# Designing a nanobody for an aromatic and acidic surface

How does a binder cover exposed phenylalanines while accommodating the carboxylates beside them? Aromatic rings favor burial, whereas burying an acid without a polar partner is costly. Our target, a polymerase nucleotidyl transferase domain-containing protein from Alphaproteobacteria, presents both at one site.

Target sequence: MTRDELLVKLRELKPWLEEQGIVNVRLFGSYARDEAGPDSDVDLLVEVVKPLGFRFFGVERELGDRLGARVEMGTRDEMPRLLWKVVSRDAVNV

Starting nanobody: QVQLVESGGGLVQPGRSLRLSCAASGYIKFIREMAWYRQAPGKQRELVASILTSGETEYADSVKGRFTISRDNGKNTVYLQMNSLKPEDTAVYYCNVNGRDYWGQGTQVTVSS

In silico complex, binder last:
């Protein structure tokens, strides 16, 4: 799956993510650089505006199932500061 | 690759306390949840306690009021304070990050007279 194909799928799923309380989705990592291989994760930086608590991991799994790829999703506060500097430059808005 | 190192296990008498530590290192994109699981011989691995980055916690019913999970501010370290230990707490205790298939080697806790 290419970067642009992934972005189309993510944008189609955006209303569903918003229903879960997940907004401001940005793609980063190998998919954002169009360098993804068969085992690459879909790396997503998001904001959470509704309390999900432990349900966050269920949403991440369901998103992965809908995309047909492994998803790693998290917020800025969960990201190491040095990685944030790299990610914030190269992330692609969904 | 992620490395998880558990420590603090041992052999103790019933009613005593232990404090487990786990340090996470390596390339980690997010730390959303850190958790302790345990596995006794012949049993499935079970959640003992977990803590989110928000500070929200979850405990197995069997340990509520006796065990406390905490994490170090600014470090990738999670702790499990285990008070009033019982023989039933005997297990290998494993640290986990984000519910992923990254597991440490575990630390043995044995509670016996």
């Amino acid at each position: 799956m290419t970067r642009d194909e992934l972005l189309v799928k993510l944008r189609e799923l955006k209303p569903w993510l918003e229903e879960q309380g997940i907004v401001n989705v940005r793609l980063f990592g190998s998919y954002a650089r169009d360098e993804a291989g068969p085992d690459s994760d879909v790396d997503l930086l998001v904001e959470v505006v509704k309390p999900l608590g432990f349900r966050f991991f269920g949403v991440e799994r369901e998103l992965g199932d809908r995309l047909g790829a492994r998803v790693e999703m998290g917020t800025r506060d969960e990201m190491p500061r040095l990685l944030w500097k790299v990610v914030s430059r190269d992330a692609v808005n969904v | 690759q992620v490395q998880l190192v558990e420590s603090g296990g041992g052999l103790v008498q019933p009613g005593r306390s232990l404090r487990l530590s786990c340090a996470a290192s390596g390339y980690i994109k997010f730390i959303r949840e850190m958790a302790w699981y345990r596995q006794a011989p012949g049993k499935q691995r079970e959640l003992v306690a977990s803590i989110l980055t928000s500070g929200e916690t979850e405990y197995a019913d069997s340990v509520k009021g006796r065990f406390t999970i905490s994490r170090d501010n600014g470090k990738n370290t999670v702790y499990l304070q285990m008070n009033s230990l019982k023989p039933e707490d005997t297990a290998v205790y494993y640290c986990n990050v984000n519910g992923r298939d990254y597991w440490g080697q575990g630390t043995q806790v044995t509670v016996s007279s």

All structures here are computational predictions, and all outcomes are calculated from their interfaces rather than measured. Numbering is sequential along each chain, not an antibody scheme. Each trial modifies the parent sequence, meaning the best design so far, and only an improvement is carried forward.

## 1. F30L

In the binder's CDR1, F30 lies against target F28, L45, E72, M73, G74, E78 and M79. For F30L, the predicted binding verdict is unfavorable. The variant has no dependable docked position. Leucine is hydrophobic too, so the ring's size and flat shape probably matter.

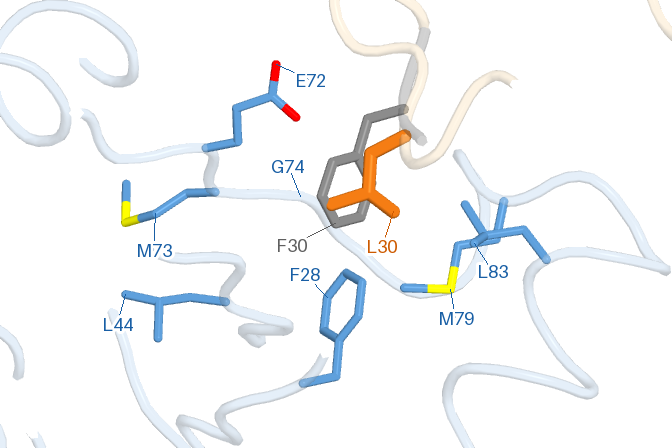
F30L near target F28, M73 and M79, with the old side chain gray, the new one orange and target residues blue. Each close-up shows one of several predicted models, with close polar atoms joined by dashes; only those that persist from model to model count as bonds in the text.

## 2. R32N

Binder R32, also in CDR1, touches target F56, F57, M73 and E78, forms a salt bridge with E60 and hydrogen-bonds to the M73 backbone. When R32N is modeled, it appears to impair binding. No reliable pose emerges, plausibly because asparagine is short and uncharged.

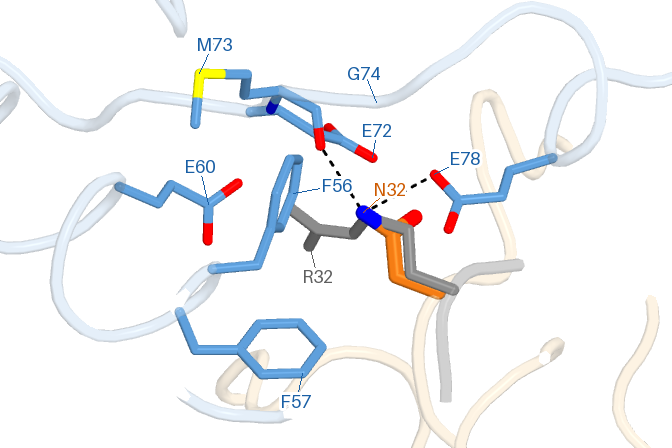
R32N near target F57, E60 and M73.

## 3. R32W

Tryptophan now replaces the arginine that runs past target F56 and F57 to E60. This variant is predicted to bind far worse, and its placement is uncertain. An indole might suit the phenylalanines, but it is rigid, bulky and unable to balance the acid's charge.

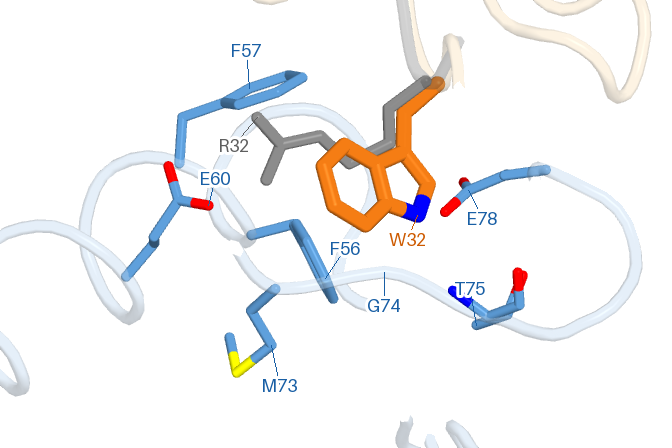
R32W laid onto the earlier design's pose, near target F56, F57 and E60.

## 4. R32K

Lysine replaces the same arginine, the partner of target E60 and M73. R32K is predicted to outperform the parent sequence and takes its place. K32 keeps the salt bridge and backbone hydrogen bond, though it stops packing against M73, and binder R100 loses contacts with target V71 and E72. These losses do not explain the gain; perhaps the slimmer cation fits more easily.

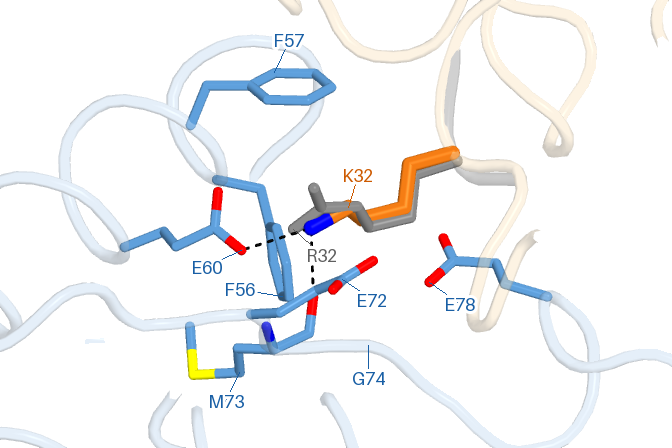
R32K near target F56, F57, E60 and M73.

## 5. E56R

Binder E56, in CDR2, rests against target F54. For E56R, the computed verdict is neutral, so glutamate stays. Arginine touches the same ring, suggesting that charge matters little here.

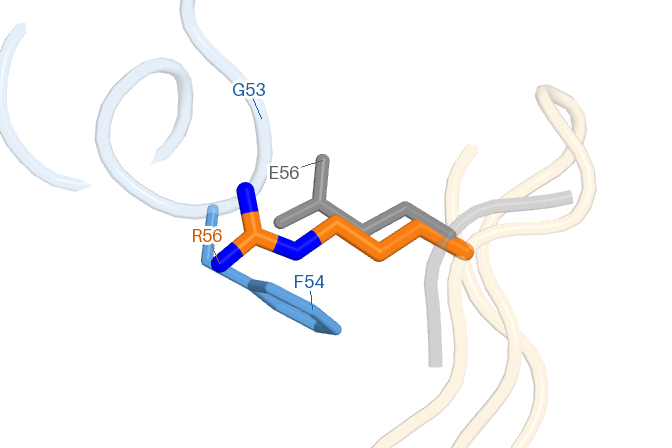
E56R near target G53 and F54.

## 6. G99K

Binder G99, in CDR3, makes no consistent target contact. In the model, G99K appears to enhance binding, and it joins the parent sequence. K99 reaches target F57, although binder R100 now sits near the like-charged target R70. Lysine's methylene chain probably helps cover the ring, and its charge may suit the acidic surroundings.

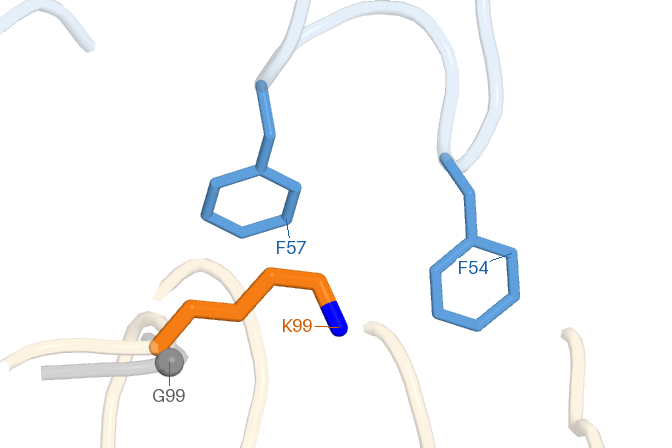
G99K near target F54 and F57.

## 7. K29F/K32R/R100K

Binder K29, in CDR1, forms salt bridges with target D41, D43 and E72. K32 pairs with target E60, and R100, in CDR3, now pairs with D41 and E72. The variant is expected to bind far worse. F29 lies against target F28, D43, E72 and V87, R32 keeps the E60 bridge, and K100 only grazes V71. Lost charge pairing is a likely cause, though arginine at 32 was already the less favored option.

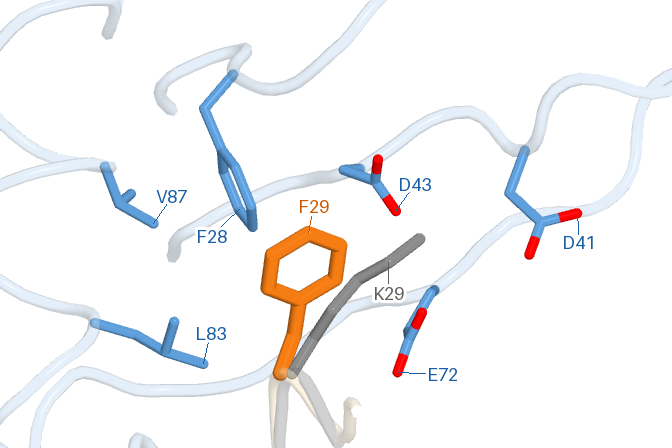
K29F near target D41, D43 and E72.

## 8. F30S/K99Y/R100Y

Binder F30 sits over the target strand at E72–G74, K99 touches target F57, and R100 pairs with acids. This set is predicted to fall far short of the parent sequence. No trustworthy pose remains. Removing a ring and both CDR3 charges together leaves the cause unresolved.

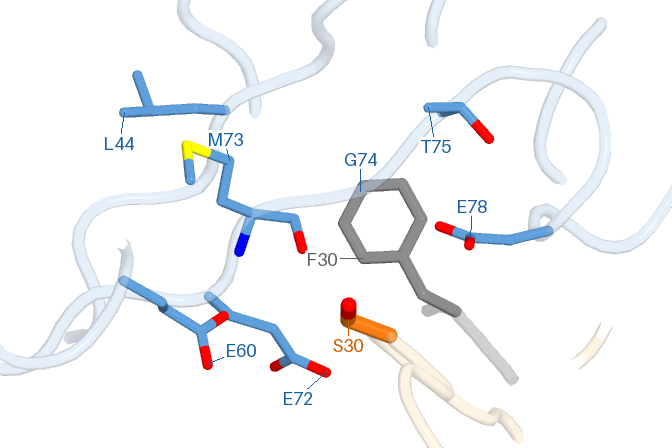
F30S laid onto the earlier design's pose, near target E72, M73 and G74.

## 9. I28W/K29Y/K99V

Binder I28, in CDR1, brushes target P80 and L83, while K29 pairs with the acidic cluster and K99 meets target F57. The predicted verdict is unfavorable. W28 remains peripheral and V99 still touches F57. Y29 packs as phenylalanine did, without salt bridges, again suggesting that a ring cannot replace this charge.

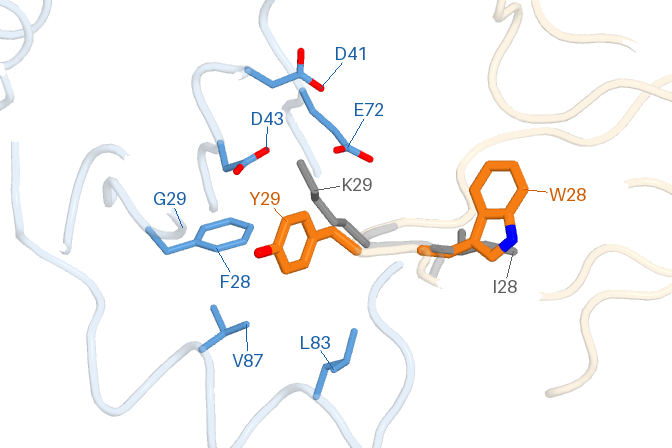
K29Y and I28W, with target D41, D43, E72 and L83.

## 10. N98I

Binder N98, in CDR3, only skims target F57 and E72. Modeling N98I indicates severely impaired binding, with no convincing placement. Such light contacts do not explain this; asparagine may support the loop's shape.

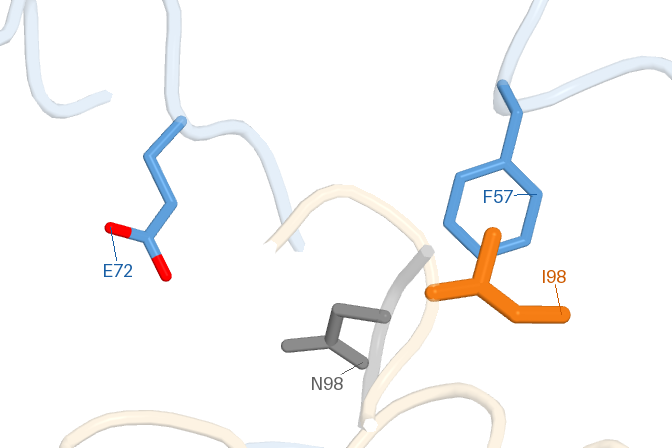
N98I laid onto the earlier design's pose, near target F57 and E72.

## 11. F30Y/S50V/N98R

Binder F30 covers target M73 and G74, S50 in CDR2 touches target F54, and N98 lies at the edge of F57. This variant is predicted to bind far worse and finds no settled pose. Positions 30 and 98 have each proved sensitive alone, so we cannot single out tyrosine's hydroxyl.

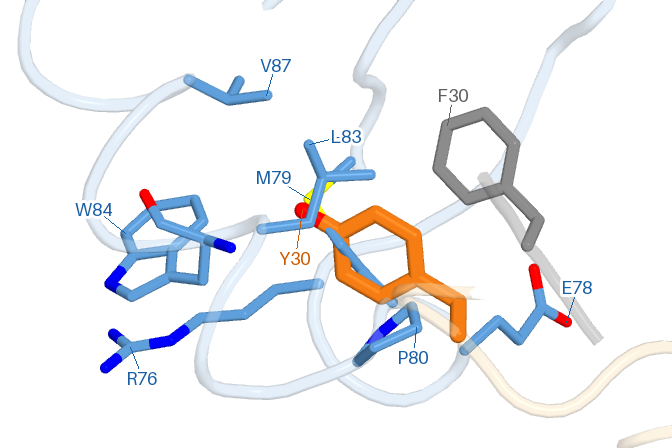
F30Y laid onto the earlier design's pose, near target E78, M79 and L83.

## 12. K32S

Binder K32 extends past target F56 and F57 to E60 and the M73 backbone. K32S is computed to underperform the parent sequence by a wide margin. Serine touches F57 and hydrogen-bonds to target E78, but loses F56, E60 and M73. Taken together, the variants here suggest that both reach and positive charge are needed.

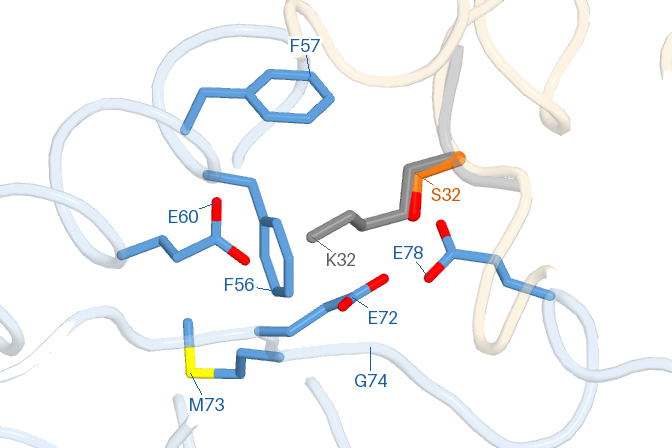
K32S near target F57, E60 and E78.

## 13. I31V/E58I/K99D

Binder I31, in CDR1, shares a backbone hydrogen bond with target E78. E58, in CDR2, touches target F54, and K99 touches F57. The predicted verdict is strongly unfavorable. V31 and I58 preserve their contacts, whereas D99 has no lasting one. A short acid facing an acidic site is the likeliest culprit, though it is not tested alone.

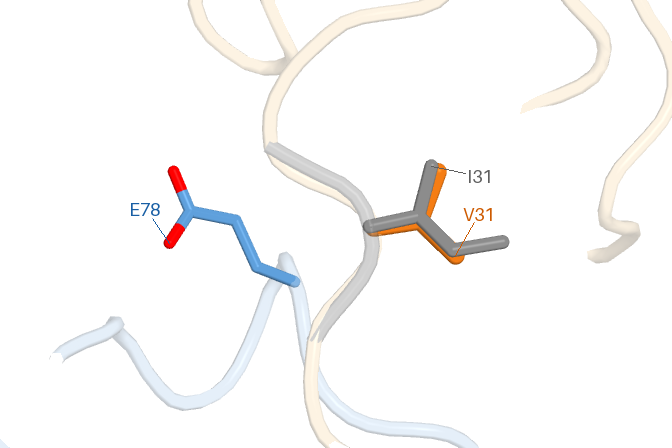
I31V beside target E78.

## 14. F30G/E33N/R100K

Binder F30 lies on the target strand, its CDR1 neighbor E33 touches target F57, and R100 pairs with target D41 and E72. As modeled, these substitutions greatly impair binding. The nanobody docks differently: G30 grazes target D41, N33 meets P80, and K100 moves to F56, F57 and E60. Losing the ring may release the original orientation.

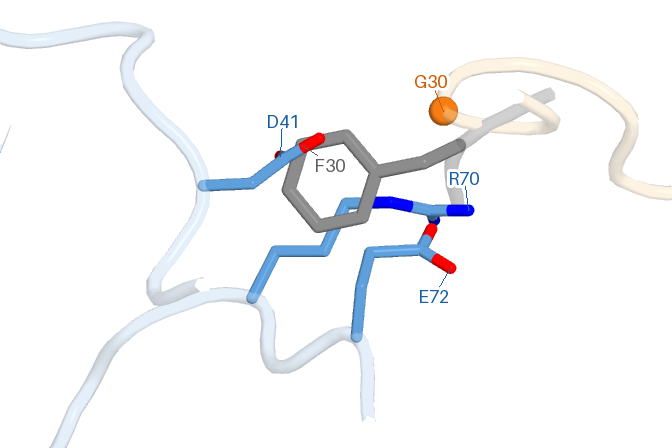
F30G with the old binder laid onto the new pose, near target D41, R70 and E72.

## 15. S50H/L52I/R100Q

In CDR2, binder S50 touches target F54, and L52 touches G53 and F54; R100 supplies salt bridges from CDR3. The variant is expected to bind worse. H50 retains F54, I52 adds F57, and binder T53 gains a hydrogen bond to target E78. However, Q100 disengages, and binder K32, E33 and K99 lose aromatic contacts. These losses presumably outweigh the gains.

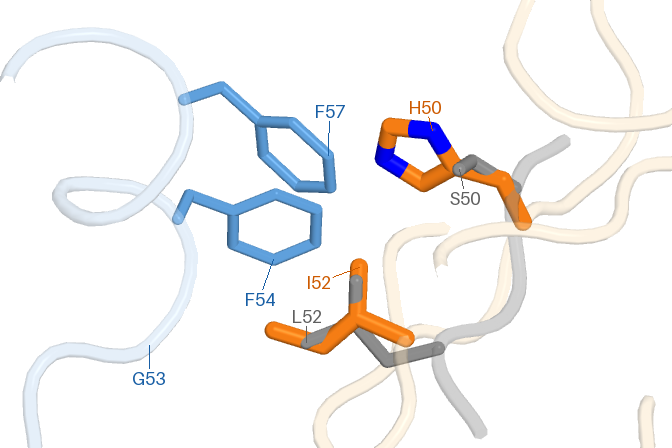
L52I and S50H near target G53, F54 and F57.

## 16. F30A

Alanine trims binder F30, which spans target F28 to M79 across the strand, to a methyl group. F30A is predicted to trail the parent sequence badly, with no secure pose. Alongside the milder setback with leucine, this suggests that the space needs filling.

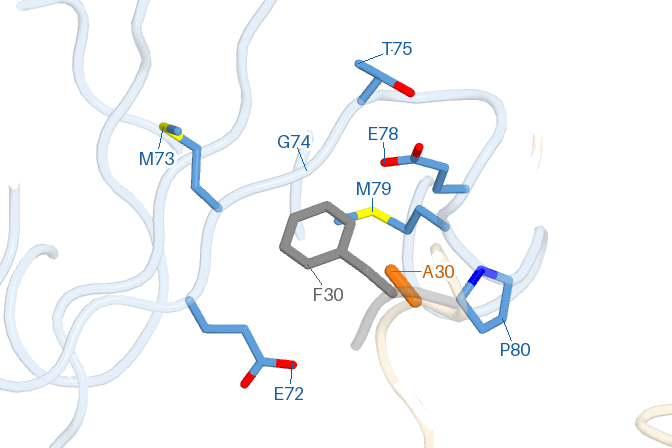
F30A laid onto the earlier design's pose, near target M73, G74 and M79.

## 17. I28F/E33M/L52F

Binder I28 brushes target P80 and L83, E33 touches target F57, and L52 touches G53 and F54. The predicted verdict is favorable, and this becomes the parent sequence. Binder F28 stays peripheral, but M33 and F52 each contact both F54 and F57. Binder K99 and framework L47 also reach F54, while F30 loses target L45. Fuller nonpolar coverage of the rings is a plausible reason, though no substitution can be credited individually.

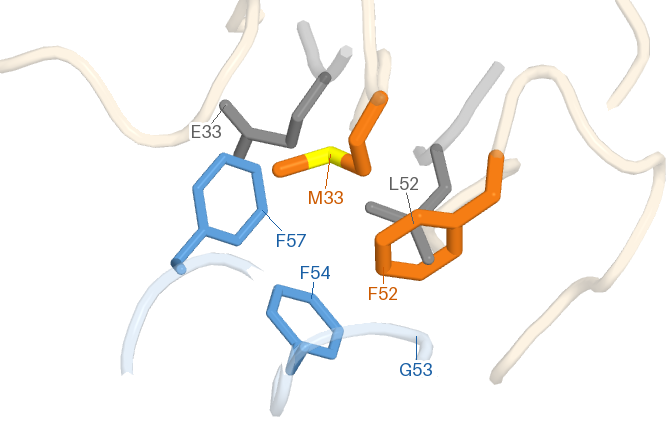
L52F and E33M near target G53, F54 and F57.

## What this target wants

The best design carries I28F/R32K/E33M/L52F/G99K. It is predicted to bind far better than the starting nanobody, with a confidently modeled interface.

Final sequence: QVQLVESGGGLVQPGRSLRLSCAASGYFKFIKMMAWYRQAPGKQRELVASIFTSGETEYADSVKGRFTISRDNGKNTVYLQMNSLKPEDTAVYYCNVNKRDYWGQGTQVTVSS

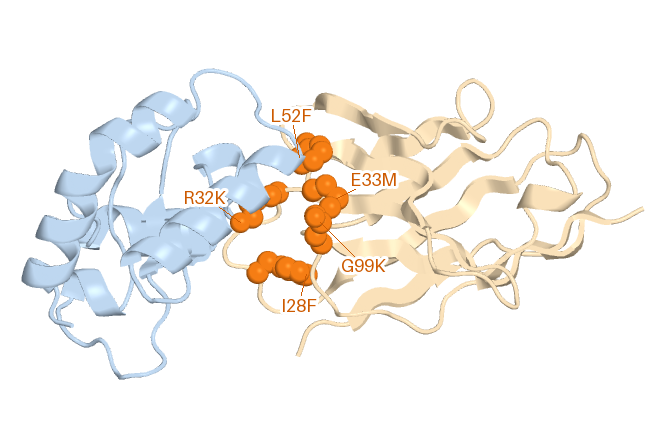
The final complex, with the target pale blue, the binder pale orange and side chains that differ from the start as orange spheres.

The predictions favor a CDR1 with phenylalanine at 30 over the target strand and lysine at 32 reaching target E60 and the M73 backbone. They also favor keeping K29 against target D41, D43 and E72, and R100 near E72, although those positions change only in combinations.

Around target F54 and F57, the models prefer side chains with substantial nonpolar surface: lysine at binder position 99, and methionine at 33 with phenylalanine at 52, introduced together with F28. Binder position 56 accepts either charge tried.

The predictions argue against shrinking binder F30, placing an uncharged residue at 32 or replacing N98. More tentatively, they discourage an acid at 99 and trading the cations that face the target's acids for aromatic rings.